Designing a helical minibinder against an ANTAR domain-containing protein

The chemical problem at this site is that greasy and charged groups lie close together. The target, an ANTAR domain-containing protein, presents aliphatic and aromatic side chains on its helices, interspersed with glutamine, lysine, arginine and aspartate. A binder has to cover the nonpolar surface while leaving the polar groups access to water or to a partner.

The target sequence is: MLNSRQEEIINILREYPYTFSRQLVERLGISRARLNQLMIPLIKNNMVKMEGHARATCYSLAKQKKANFRVLELENAKLKKQVKELQRQLEDRKIIERAKEILMAQFDIRPTEAYRKLQEQSMSRRKSMRQVAESILGAYEV

The starting design, a minibinder of 74 residues, is: SESTMERLIKAFNRLMKNLEKAKENPEKAWVYKFLAYLAAQQTMKLSKELNGGDDEDDEFDEEIDELLKASGVI

Every structure and outcome here is computed, and none rests on a binding measurement.

In the starting model, the binder's second helix supplies most of the interface. Its Trp30, Val31, Tyr32 and Phe34 meet the target around Gln121, Ser135, Ile136 and Ala139, while Leu35, Leu38, Ala39 and Gln42 gather around the target's Phe107. From the first helix, Arg7 forms a salt bridge with the target's Asp108, and Arg14 hydrogen-bonds to its Gln106. Each step makes substitutions in the template, meaning the best design so far, and is judged against it.

The first step combines Phe34Tyr and Leu38Tyr, and it ranks worse. In the template, Phe34 lies against the target's Lys117, Gln121 and Ile136, and Leu38 against Phe107, Ile109 and Lys117. The variant cannot be placed reliably, so its contacts are unknown. Both substitutions add a hydroxyl to nonpolar packing, which may be costly, but this step cannot separate their effects.

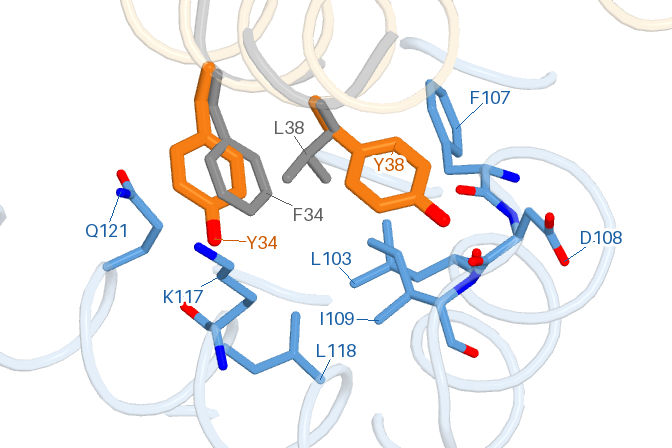
Phe34Tyr and Leu38Tyr, laid onto the template's pose near the target's Phe107, Lys117 and Gln121, with old side chains gray, new ones orange and target residues blue. These views use one predicted model apiece and draw its polar contacts as dashes; the text follows the consensus of the predictions, so the two can differ.

Phe34Met with Ala39Thr comes out behind in the prediction, again without a dependable binding geometry. Methionine replaces the flat ring beside the target's Ile136 with a flexible chain. Threonine puts a polar, β-branched group, less suited to a helix than alanine, next to the target's Phe107. Either could be responsible.

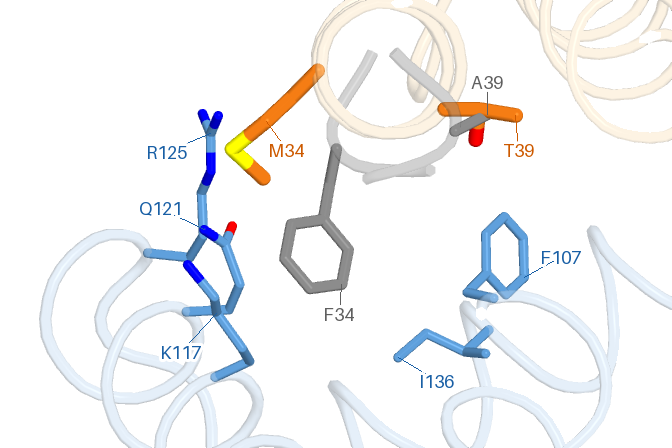
Phe34Met and Ala39Thr on the template's pose, with the target's Phe107, Gln121 and Ile136.

Leu35Ala, made alone, ranks worse. Leu35 rests on the target's Phe107, and once it is cut back to a methyl group the model no longer settles on an interface. I infer that the leucine fills space beside the ring that alanine cannot reach.

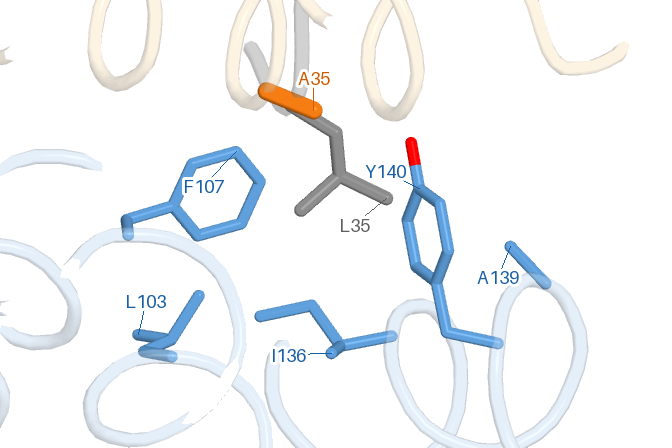
Leu35Ala among the target's Leu103, Phe107, Ile136 and Tyr140.

Leu38Tyr on its own also falls behind in the prediction. Leucine fits among the target's Phe107, Ile109 and Lys117, whereas the tyrosine variant has no trustworthy placement, perhaps because a long, rigid ring with a polar tip suits that space poorly. This substitution could account for the first step's result, which leaves Phe34Tyr unjudged.

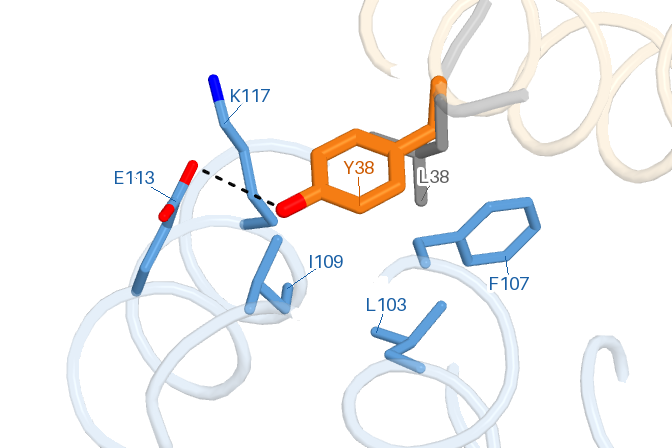
Leu38Tyr beside the target's Phe107, Ile109 and Lys117.

With Ala39Leu the ranking is about level. Leucine touches the target's Phe107, as alanine does. Elsewhere, the binder's Lys17, Lys21 and Tyr32 pick up contact with the target's Val142, while Arg14 loses a hydrogen bond to Gln106. There seems to be room for a larger side chain but no net reward, and the template keeps alanine.

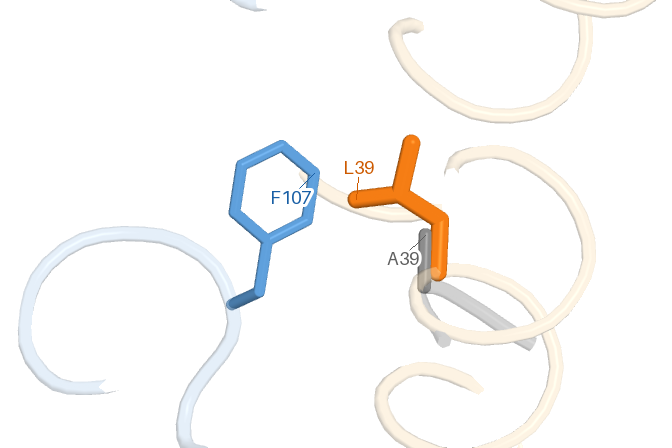
Ala39Leu next to the target's Phe107.

The pair Arg14Pro and Trp30Asp ranks worse, and its docking is uncertain. Proline cannot make arginine's hydrogen bonds to the target's Gln106, and it tends to disrupt a helix. Aspartate puts a small charged group where tryptophan spans the target's Gln121, Arg125, Lys127, Val132 and Ser135. The nearby positive charges do not rescue the pair, though the loss cannot be assigned to either substitution.

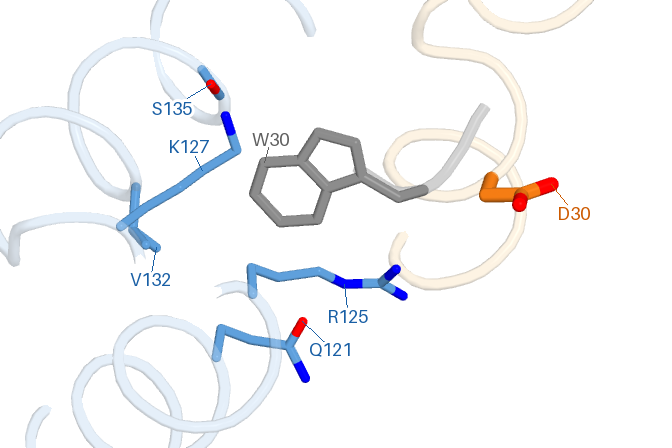
Trp30Asp on the template's pose, facing the target's Arg125, Lys127 and Val132.

Trp30Leu comes out behind in the prediction as well, with no clear binding mode. Since leucine is nonpolar, hydrophobicity alone appears insufficient here. The broad indole of tryptophan can cover the target's Val132 and lie along the Arg125 and Lys127 side chains, a reach that leucine probably lacks.

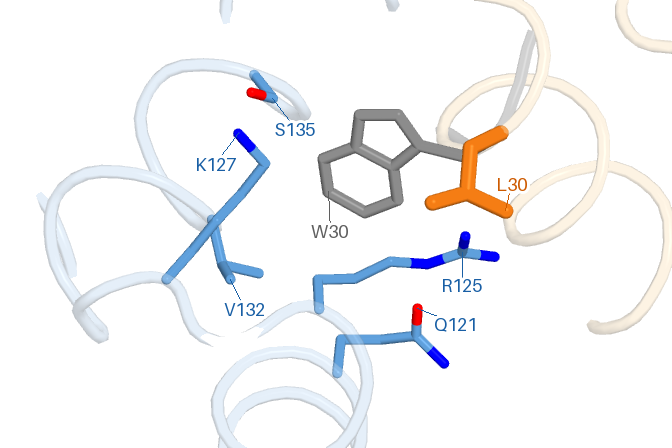
Trp30Leu on the template's pose, with the target's Arg125, Lys127, Val132 and Ser135.

Gln42Leu leaves the ranking essentially unchanged. Glutamine contacts the target's Phe107 and Asp108, while leucine keeps only Phe107, and the binder's Lys45 now forms a salt bridge with Asp108. The changes may offset one another, and the substitution is not carried forward.

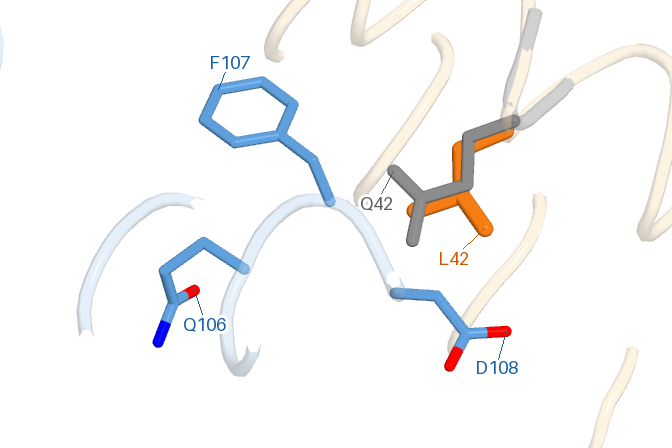
Gln42Leu near the target's Gln106, Phe107 and Asp108.

Lys17Val also ranks about the same. This first-helix lysine only grazes the target's Val142, and valine makes no lasting contact, so little seems to be at stake. The starting design remains the template.

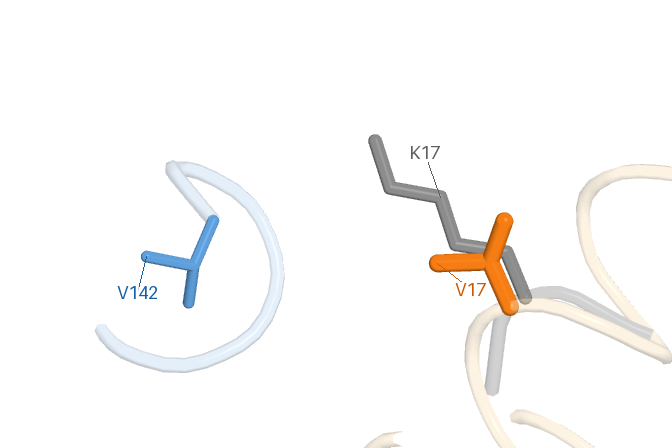
Lys17Val and the target's Val142.

Phe12Tyr together with Gln42His comes out far ahead in the prediction, and both enter the template. Neither residue at binder position 12 has a persistent target contact. His42 lies against the target's Phe107 and Asp108, as glutamine does, but offers a polar ring that could suit both an aromatic and an acidic neighbour. The interface also shifts: the binder's Leu35 gains Tyr140 and Lys45 pairs with Asp108, while Val31 loses Ala139 and Leu38 loses Ile109.

The same salt bridge appears with Gln42Leu, so it is unlikely to explain the gain alone. His42 is the more obvious candidate, but Tyr12 might act through the binder's fold, and these contacts do not fully account for so large a change.

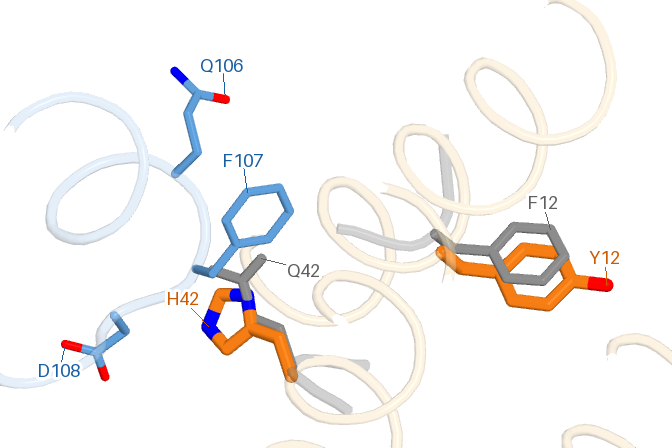
Gln42His and Phe12Tyr, with the target's Gln106, Phe107 and Asp108.

On this template, Trp30Met ranks far worse. Tryptophan's contacts with the target's Arg125, Lys127, Val132 and Ser135 give way to an unresolved interface. Methionine is long and nonpolar but narrow, which strengthens the inference that this patch needs a broad, flat side chain.

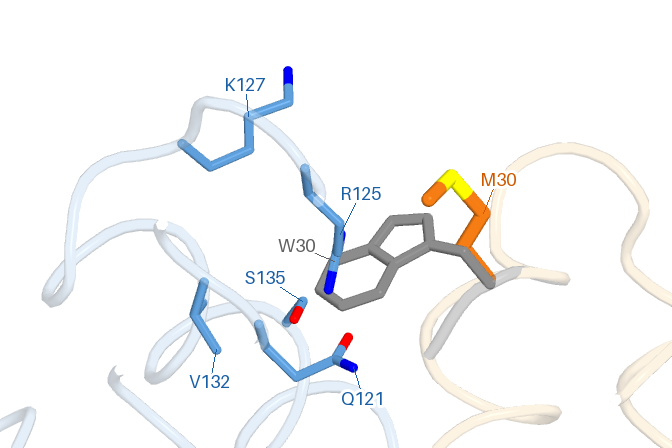
Trp30Met opposite the target's Arg125, Lys127, Val132 and Ser135.

Leu38Asn with Gln41Ile lands far behind in the prediction, and the binder's position becomes uncertain. In the current template Leu38 sits against the target's Leu103, Phe107 and Lys117, whereas Gln41 only brushes Lys117. An amide in that largely nonpolar space is the likelier problem, although the β-branched isoleucine may contribute.

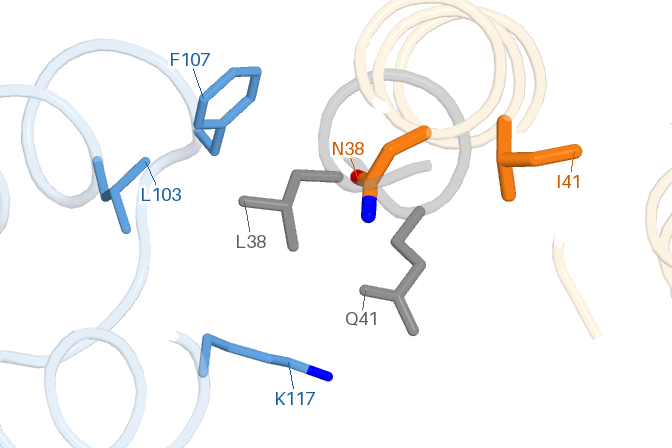
Leu38Asn and Gln41Ile on the template's pose, near the target's Leu103, Phe107 and Lys117.

Arg14His and Lys45Arg together rank better and are carried forward. His14 gives up arginine's hydrogen bonds to the target's Gln106 but still touches that residue, adds contact with Phe107 and Tyr140, and hydrogen-bonds to Tyr140. Arg45 exchanges lysine's salt bridge with Asp108 for a hydrogen bond to the backbone of Phe107. A compact polar ring plausibly suits this aromatic corner, but the credit belongs to the pair.

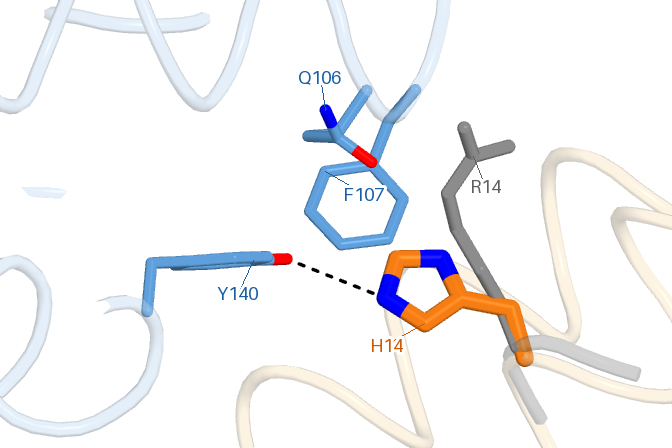
Arg14His beside the target's Gln106, Phe107 and Tyr140.

Combining Trp30Ile and Tyr32Met puts the design far behind in the prediction, with no convincing arrangement of the complex. Both aromatic rings go, one from the patch around the target's Arg125 and Val132 and the other from Ala139. The result agrees with the other replacements of Trp30, so it says little about Tyr32 itself.

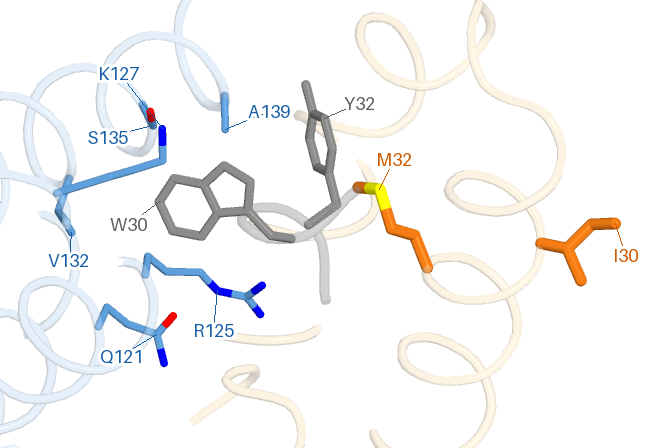
Trp30Ile and Tyr32Met on the template's pose, with the target's Arg125, Val132 and Ala139.

Asn18Leu ranks better and joins the template. Asparagine at this first-helix position has no stable contact with the target, whereas leucine reaches Phe107, although the binder's Leu38 loses touch with Leu103. The gain probably comes from covering more of the Phe107 ring, and leucine's stronger preference for a helix may help.

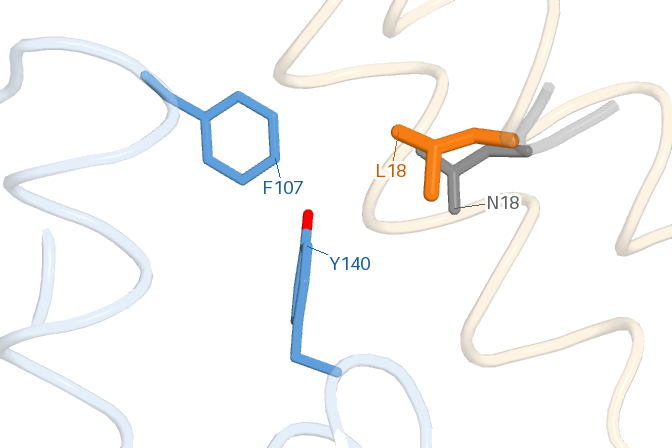
Asn18Leu near the target's Phe107 and Tyr140.

Phe34Glu with Arg45Asn comes out far behind in the prediction. Glu34 keeps contact with the target's Gln121 and forms a salt bridge with Arg125, but abandons Lys117 and Ile136. Asn45 loses arginine's hydrogen bond to the Phe107 backbone and finds no steady partner. The binder's Leu18 also slips off Phe107, and Trp30 off Val132. The new salt bridge apparently cannot repay the combined losses, and the template stands.

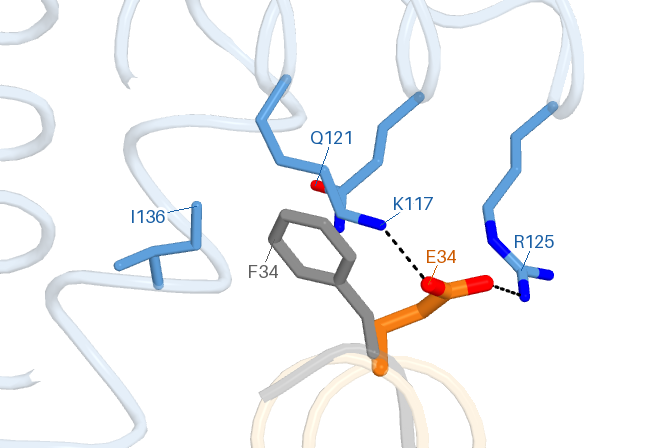
Phe34Glu among the target's Lys117, Gln121, Arg125 and Ile136.

The best design overall therefore carries Phe12Tyr, Arg14His, Asn18Leu, Gln42His and Lys45Arg. It ranks far better than the starting design, and its interface is predicted with confidence.

Its sequence is: SESTMERLIKAYNHLMKLLEKAKENPEKAWVYKFLAYLAAQHTMRLSKELNGGDDEDDEFDEEIDELLKASGVI

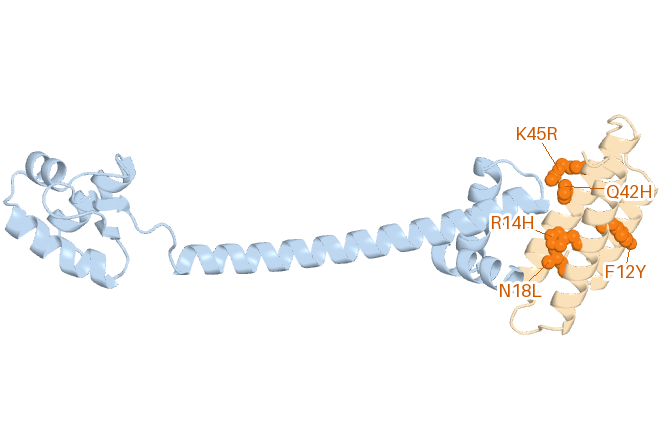
The whole final complex, with the target pale blue, the binder pale orange and side chains that differ from the start as orange spheres.

The predictions favor a binder that surrounds the target's Phe107 with well-fitted nonpolar side chains. Leucines at binder positions 18, 35 and 38 do this, each supported by a single substitution, and alanine is enough at 39. They also favor tryptophan at 30, spread over the target's Arg125, Lys127, Val132 and Ser135. Phenylalanine at 34, against Lys117, Gln121 and Ile136, looks worth keeping, though it is only ever changed alongside another residue. Val31 and Tyr32 complete the packing on the target's Ser135, Ile136 and Ala139.

Around that core, the favored design uses polar side chains that both pack and hydrogen-bond, or reach the target's backbone. His14 bonds to Tyr140, His42 to the Gln106 backbone in the final model, and Arg45 to the Phe107 backbone, with the caveat that each arrives as half of a pair. The predictions argue against replacing the indole at 30 with an aliphatic chain, shrinking Leu35, putting tyrosine at 38, or giving up nonpolar packing for polar groups, even where a salt bridge is on offer.